# Substitutions in a minibinder for a Macrococcus AsnC family protein

The surface this binder covers on its target, an AsnC family protein from Macrococcus, combines an exposed strand edge, acidic side chains and hydrophobic patches. All structures and binding changes described here are computed predictions, and none is measured.

Target sequence: MLMEHTDLEIIRMLKQDSRLTNKEIGEKVHMSGQAVGNRINHLIERGDVSQITIKKGYEDTQYIGVFLNGSFYSQIESLVMEYDEIEEFQKVSARARYILKSHFDKDGLKEFIQLLSKYSRYTVEVVI

Starting binder, 90 residues: ERVTIIFKRGNLIIATPNGFTREKLNNHFAIVPVPPNVSPEDVLRLLARRFDVSPDDLRIDKNGRLILSPSFIKKLREADKKGPVVISLN

In silico complex, binder last:
Amino acid sequence: MLMEHTDLEIIRMLKQDSRLTNKEIGEKVHMSGQAVGNRINHLIERGDVSQITIKKGYEDTQYIGVFLNGSFYSQIESLVMEYDEIEEFQKVSARARYILKSHFDKDGLKEFIQLLSKYSRYTVEVVI
Amino acid sequence: ERVTIIFKRGNLIIATPNGFTREKLNNHFAIVPVPPNVSPEDVLRLLARRFDVSPDDLRIDKNGRLILSPSFIKKLREADKKGPVVISLN
């Protein structure tokens, strides 16, 4: 019951900036850092984390289809491994060879696509 | 298929020859999806075999996702200081 407001606010802040310390969160919700840490641990121990549908705090999401120009399998696989923004990478048996789920900002997307285009054609679907 | 678990630069990667999922871990908790053809129980078992875990460190939720506690994330980060953590199925 009490996890409805304060707990949700703590979770929202963690999703927006995972580098926030418990002390910084406490300053925003008017709690000590120790109290914030204890509350987070309690939510995990109760299993309430799985009952809360926690959306990640990504501002940008893309689905990228990759269509190979040639036998550049290892080059593309190495490239995608280097980017933390790529949440999922899957080989598929449809028109595309690979499907990526990614979270690049505008400039990062341009850079990644420029590198990817050396090895493949592509489609980019931006989630709005 | 072969399952490889990699923890590197704050990212937990669960990989097979067909693809991977990646979750950037914060300092507080993580809900980690696994690739479609991967048993979450096998991933949990591999992690538990590599680390000294308590029942609250690693769990599987009702949707088949791994839930990592703050204490387990700390264990991963400490291990990563010695070099990337890499764990393969059996």

Residues belong to the binder unless assigned to the target. At the start, the binder's third strand pairs with the target's strand edge through backbone hydrogen bonds from F20 to target F89 and from R22 to target E87. Nearby, loop residues H28 and F29 rest against target L14, I40 and I44. The starting design is the first running best.

## Trial 1: P17→L and I31→P

Problem: Do P17→L and I31→P compromise predicted recognition of the target?

Solution: Yes, severely, and the starting design stays. Loop residue P17 originally hydrogen-bonds through its backbone to target K91, while I31, in the fourth strand, grazes target V49 and I54. The variant cannot be placed reliably. Removing a proline may loosen the loop and adding one may disrupt the strand, but the effects cannot be separated.

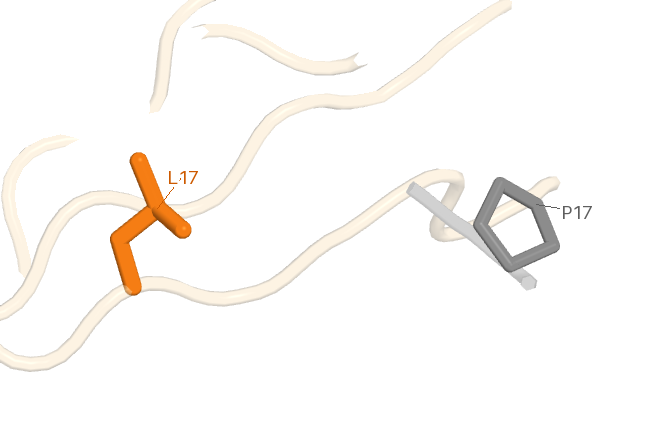
P17→L is overlaid on the earlier pose, with the old side chain gray, the new one orange and no target residues (otherwise blue) near enough to draw. Each close-up shows one of several predicted models, with close polar atoms joined by dashes; a bond that most other predictions lack is treated as absent in the text.

## Trial 2: N18→E, F20→M, N27→W and H28→V

Problem: Do N18→E, F20→M, N27→W and H28→V make this a weaker predicted binder?

Solution: Yes, far weaker, so they are dropped. Originally, N18 pairs with the backbone of target K91, F20 fills a hydrophobic patch, N27 skims target S18, and H28 hydrogen-bonds to target L20 and N22. No dependable pose emerges, though losing the F20 ring and H28's polar side chain could contribute.

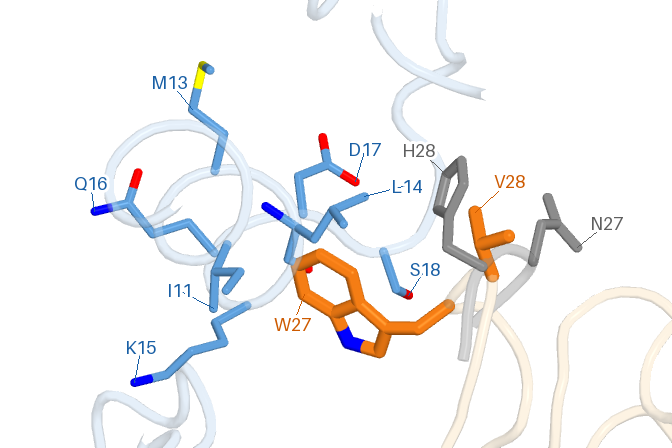
H28→V and N27→W are overlaid on the earlier pose near target L14, K15 and S18.

## Trial 3: F29→L and I31→D

Problem: Would F29→L and I31→D be worth keeping for binding purposes?

Solution: Yes, predicted binding improves, and this becomes the running best. F29 packs against target L14, I44, V49 and I54, whereas the smaller leucine keeps only I54. D31 trades isoleucine's glancing contacts for a backbone hydrogen bond to target K56. Elsewhere, P36 gains target Q90 and R9 loses its salt bridge to target D84. These mixed changes do not clearly explain the gain.

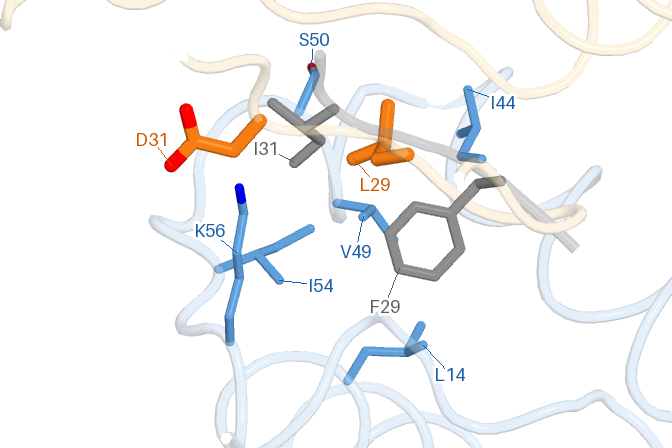
F29→L and I31→D appear with target L14, I44, I54 and K56.

## Trial 4: T21→R, E23→R and L89→K

Problem: Do T21→R, E23→R and L89→K compromise modelled recognition?

Solution: No, recognition improves, and all three join the running best. In the third strand, T21 only packs against target E88, while R21 adds a salt bridge to it and a hydrogen bond to target Q90. R23 bridges to target E87, replacing E23's bridges to target R19 and K56 as the pose shifts. Position 89 has no steady contact either way. Positive charge facing the acidic strand is the likely benefit.

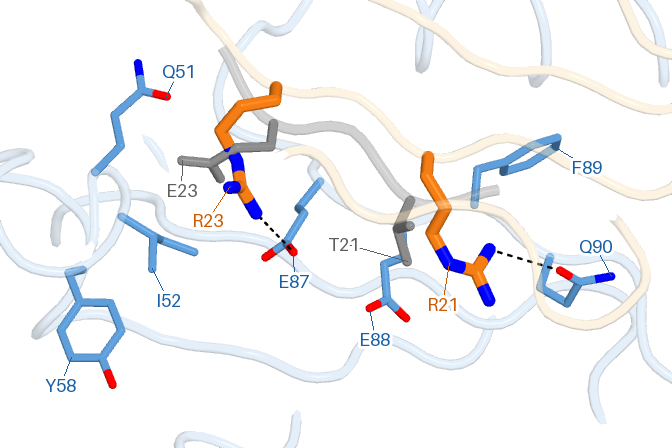
T21→R and E23→R appear with target E87, E88 and Q90.

## Trial 5: R23→Q and L25→F

Problem: Do R23→Q and L25→F weaken predicted binding?

Solution: Yes, greatly, and the running best stands. Neutral glutamine loses the salt bridge to target E87, and neither residue at loop position 25 holds the target. N18 and R21 also lose their hydrogen bonds to target Q90. The missing charge may matter, even though R22 gains a bridge to target D84.

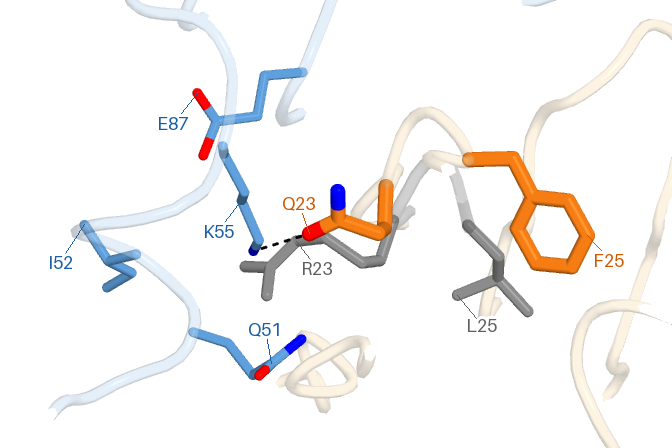
R23→Q and L25→F appear with target Q51, I52, K55 and E87.

## Trial 6: R21→A, L25→A and H28→D

Problem: If R21→A, L25→A and H28→D were adopted, would they be worth keeping?

Solution: No, predicted binding declines, so they are discarded. Alanine is too short and nonpolar to reproduce R21's bonds to target E88 and Q90. D28 gives up histidine's packing against target L14, and position 25 remains out of contact. Either loss could underlie the decline and the accompanying shift in pose.

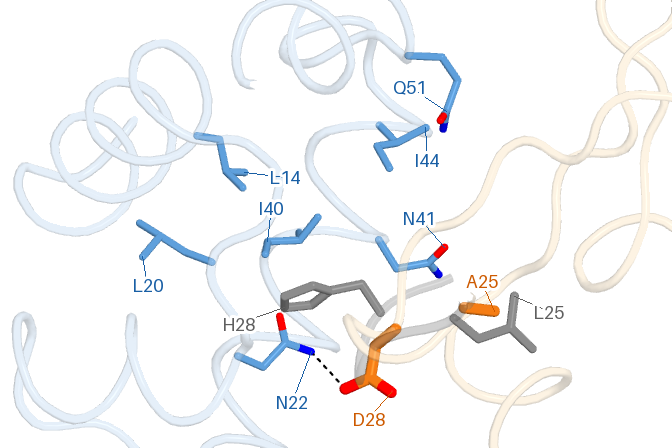
H28→D and L25→A appear with target L14, N22, I40 and Q51.

## Trial 7: F20→L and P70→D

Problem: Do F20→L and P70→D compromise predicted recognition?

Solution: Yes, badly, and neither is kept. F20 covers target V80, M81, I86 and F89. Leucine preserves the backbone pairing but reaches only V80 and F89, suggesting that it underfills the patch. In the second helix, D70 exchanges a slight touch on target N41 for a hydrogen bond to target N22. The pose shifts, and R21 loses its salt bridge.

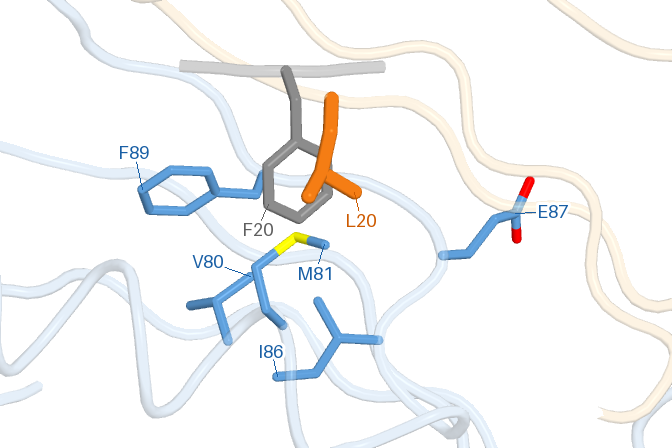
F20→L appears with target V80, M81, I86 and F89.

## Trial 8: F20→L, L25→E and N27→H

Problem: Do F20→L, L25→E and N27→H make a weaker binder in the model?

Solution: Yes, much weaker, leaving the running best unchanged. The variant has no trustworthy pose. Beforehand, L25 has no steady contact and N27 merely brushes target T21, so the well-packed F20 ring is the most plausible loss, although it is not tested alone.

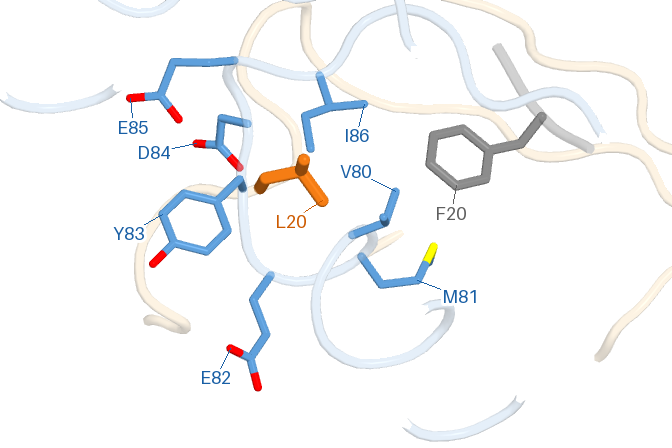
F20→L is overlaid on the earlier pose near target V80, M81 and I86.

## Trial 9: N26→G, N37→D, A48→S and F72→L

Problem: Would N26→G, N37→D, A48→S and F72→L be worth keeping?

Solution: Yes, computed binding improves, making this the running best. Loop position 26 goes from grazing target S18 to grazing target K55. Loop position 37 and helix positions 48 and 72 lack steady contacts before and after. Elsewhere, R23 gains packing against target Q51, R59 forms a salt bridge with target E45, and H28 leaves target L14. The benefit seems indirect, perhaps because glycine lets the loop settle differently.

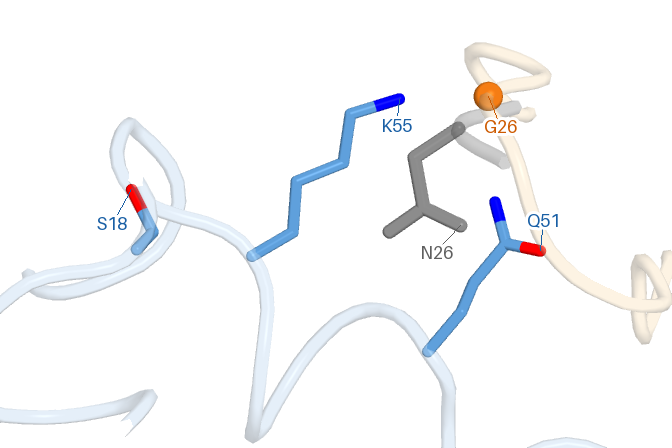
N26→G appears with target S18, Q51 and K55.

## Trial 10: R21→Q and R22→F

Problem: Do R21→Q and R22→F compromise recognition in the prediction?

Solution: Yes, sharply, so both are rejected. Q21 only packs against target Q90, with no salt bridge to target E88. R22 hydrogen-bonds to the backbone of target M81, Y83 and I86, which a phenyl ring cannot do. In a different pose, F22 takes the patch and backbone partner that F20 holds in the running best, suggesting that the strand slips out of register.

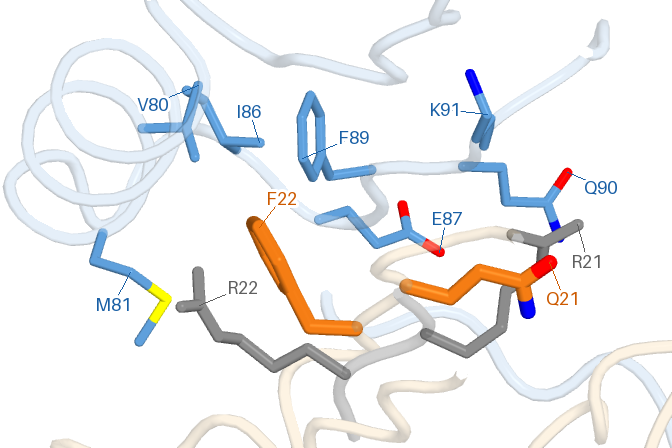
R22→F and R21→Q appear with target V80, M81, I86, F89 and Q90.

## Trial 11: I13→V, L58→I and V86→T

Problem: Do I13→V, L58→I and V86→T make this a weaker predicted binder?

Solution: No, binding is about the same, and the running best is retained. All three lie in strands. Position 13 just reaches target M81 with either side chain, while 58 and 86 have no steady contact. Such modest changes away from the main interface seem tolerable, even though R23 loses its packing against target Q51 and I52.

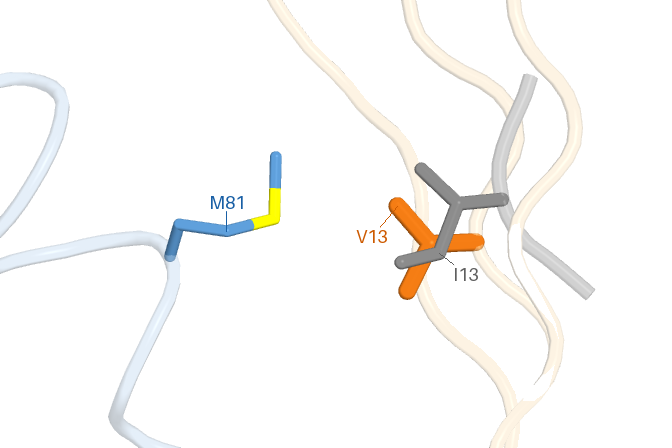
I13→V appears with target M81.

## Trial 12: R23→Q, L29→I and D31→E

Problem: If R23→Q, L29→I and D31→E were adopted, would binding benefit?

Solution: No, predicted binding falls steeply, and they are set aside. Q23 loses arginine's packing and its bridge to target E87. I29 packs against target I40, N41 and I44, but lacks L29's backbone hydrogen bond to N41. D31 rests on target I44 and S50 and hydrogen-bonds to the backbone of target Q51, whereas E31 holds nothing in the shifted pose. Its unchanged charge hints that length matters here.

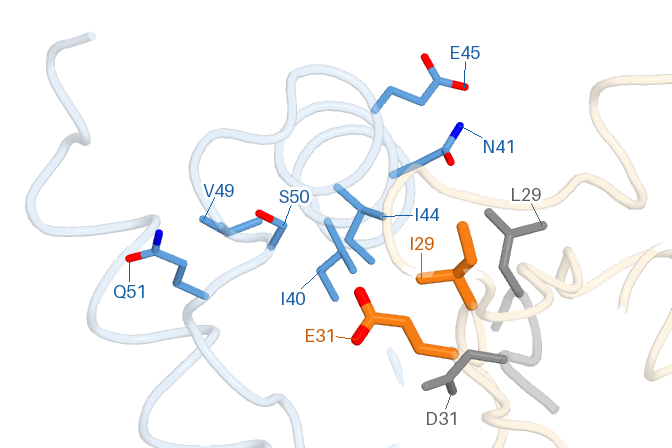
D31→E and L29→I appear with target N41, I44, S50 and Q51.

## Trial 13: R22→S, L25→F and D31→Y

Problem: Do R22→S, L25→F and D31→Y compromise computed recognition?

Solution: Yes, heavily, and the running best holds. S22 keeps the backbone pairing with target E87 but appears too short for arginine's hydrogen bonds to target M81, Y83 and I86. Y31 packs against target Q51 without aspartate's hydrogen bond, and F25 loses leucine's faint touch on that residue. The pose also shifts.

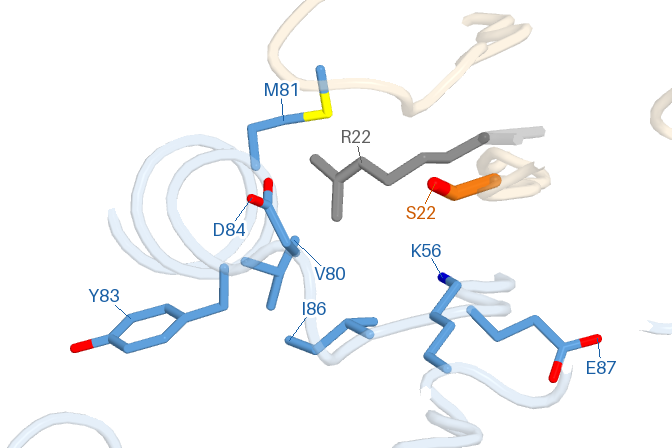
R22→S appears with target M81, Y83, I86 and E87.

## Trial 14: A30→L, D31→S, K62→Y and R65→K

Problem: Do A30→L, D31→S, K62→Y and R65→K weaken the predicted binding?

Solution: Yes, and none is carried forward. S31 only skims target S50 and I54, lacking aspartate's hydrogen bond to target Q51. The other three positions have at most marginal contacts before and after. As the pose shifts, R23 and K24 also release target Q51, so D31 may help secure this region.

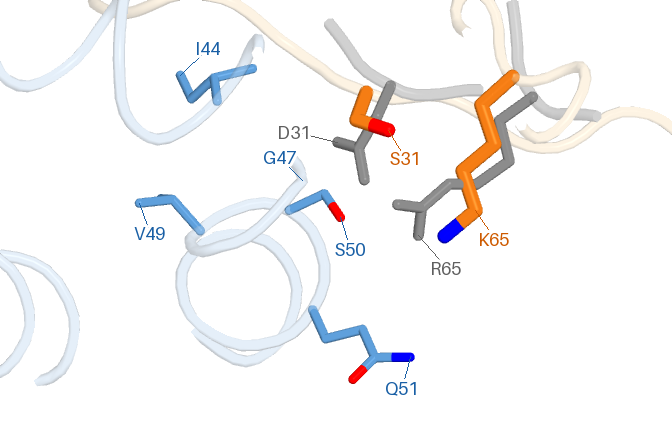
D31→S and R65→K appear with target I44, G47, S50 and Q51.

## Trial 15: N18→G, F20→L and R22→K

Problem: Would N18→G, F20→L and R22→K be worth keeping?

Solution: No, modelled binding drops considerably, so they are left out. G18 retains the backbone hydrogen bonds to target Q90 and K91, but L20 loses target I86. K22 hydrogen-bonds to the backbone of target V80 in place of M81, keeps Y83 and I86, and stops packing against target D84 and E87. Preserving hydrophobicity and charge is apparently not enough, and the flat groups of phenylalanine and arginine may fit better.

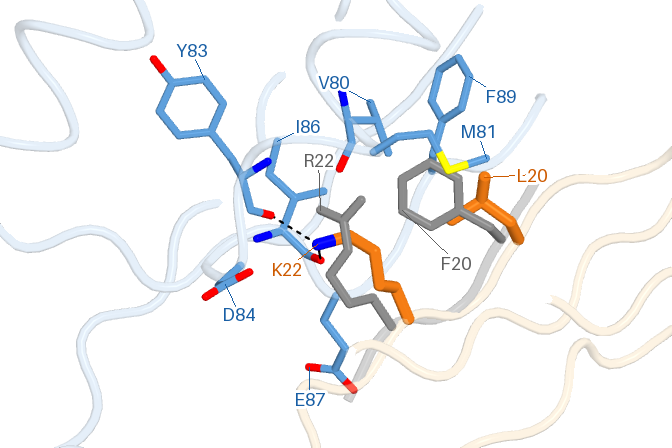
R22→K and F20→L appear with target V80, M81, Y83, I86 and F89.

## Trial 16: R21→Y and K24→R

Problem: Do R21→Y and K24→R compromise predicted recognition?

Solution: Yes, and the running best remains. Tyrosine still packs against target E88, but forms neither the salt bridge nor the hydrogen bond to target Q90, suggesting that bulk cannot replace charge. At position 24, also in the third strand, the backbone hydrogen bond to target Q51 disappears as the pose shifts.

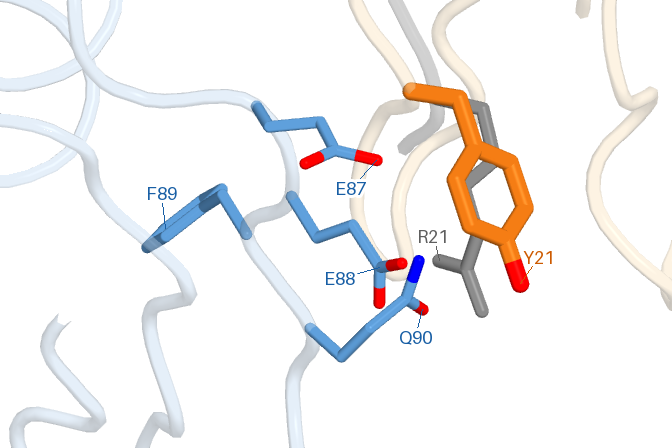
R21→Y appears with target E87, E88, F89 and Q90.

## Trial 17: R21→T, H28→P and L29→E

Problem: Do R21→T, H28→P and L29→E make this a weaker predicted binder?

Solution: Yes, weaker, and they are not adopted. Restoring threonine at 21 leaves only packing against target E88. P28 gives up target I40 and just brushes target D48. E29 loses leucine's contacts with target N41 and E45, perhaps repelled by the latter's negative charge. With the pose shifted, no single cause stands out.

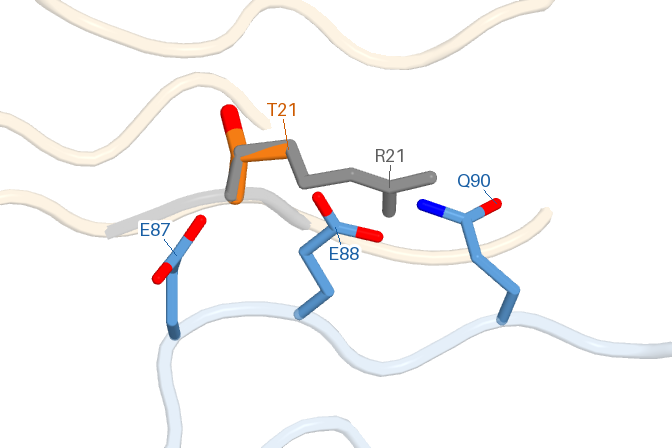
R21→T appears with target E87, E88 and Q90, with the old binder overlaid on the new pose.

## The resulting design

The overall best comes from trial 9 and carries F29→L, I31→D, T21→R, E23→R, L89→K, N26→G, N37→D, A48→S and F72→L. It is predicted to bind far better than the start, with a confidently modelled interface.

Final binder: ERVTIIFKRGNLIIATPNGFRRRKLGNHLADVPVPPDVSPEDVLRLLSRRFDVSPDDLRIDKNGRLILSPSLIKKLREADKKGPVVISKN

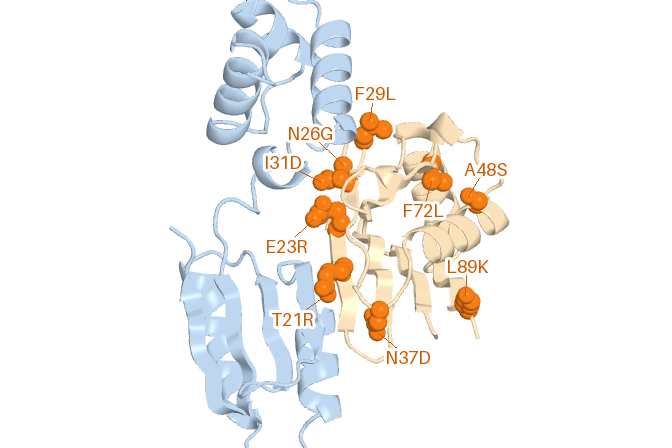
The final complex shows the target in pale blue, the binder in pale orange and the side chains that differ from the start as orange spheres.

## What this target wants

Because the substitutions come in groups, each position's role is an inference. The predictions favor a strand paired with target E87 and F89, with binder positions 20 to 23 carrying the interface. Position 20 suits phenylalanine, which covers target V80, M81, I86 and F89. Position 22 suits arginine, which reaches the backbone of target M81, Y83 and I86. Arginines at 21 and 23 match target E88 and E87.

Beside this strand, the predictions favor a short aspartate at 31 near target Q51, leucine at 29 against target N41 and E45, and histidine at 28 against target I40. Glycine at 26 may help the loop fit.

They disfavor aliphatic replacements for F20, neutral residues at 21 and 23, replacements for R22 (even lysine), and exchanging D31 for glutamate, tyrosine or serine. Modest changes away from the interface appear to cost little.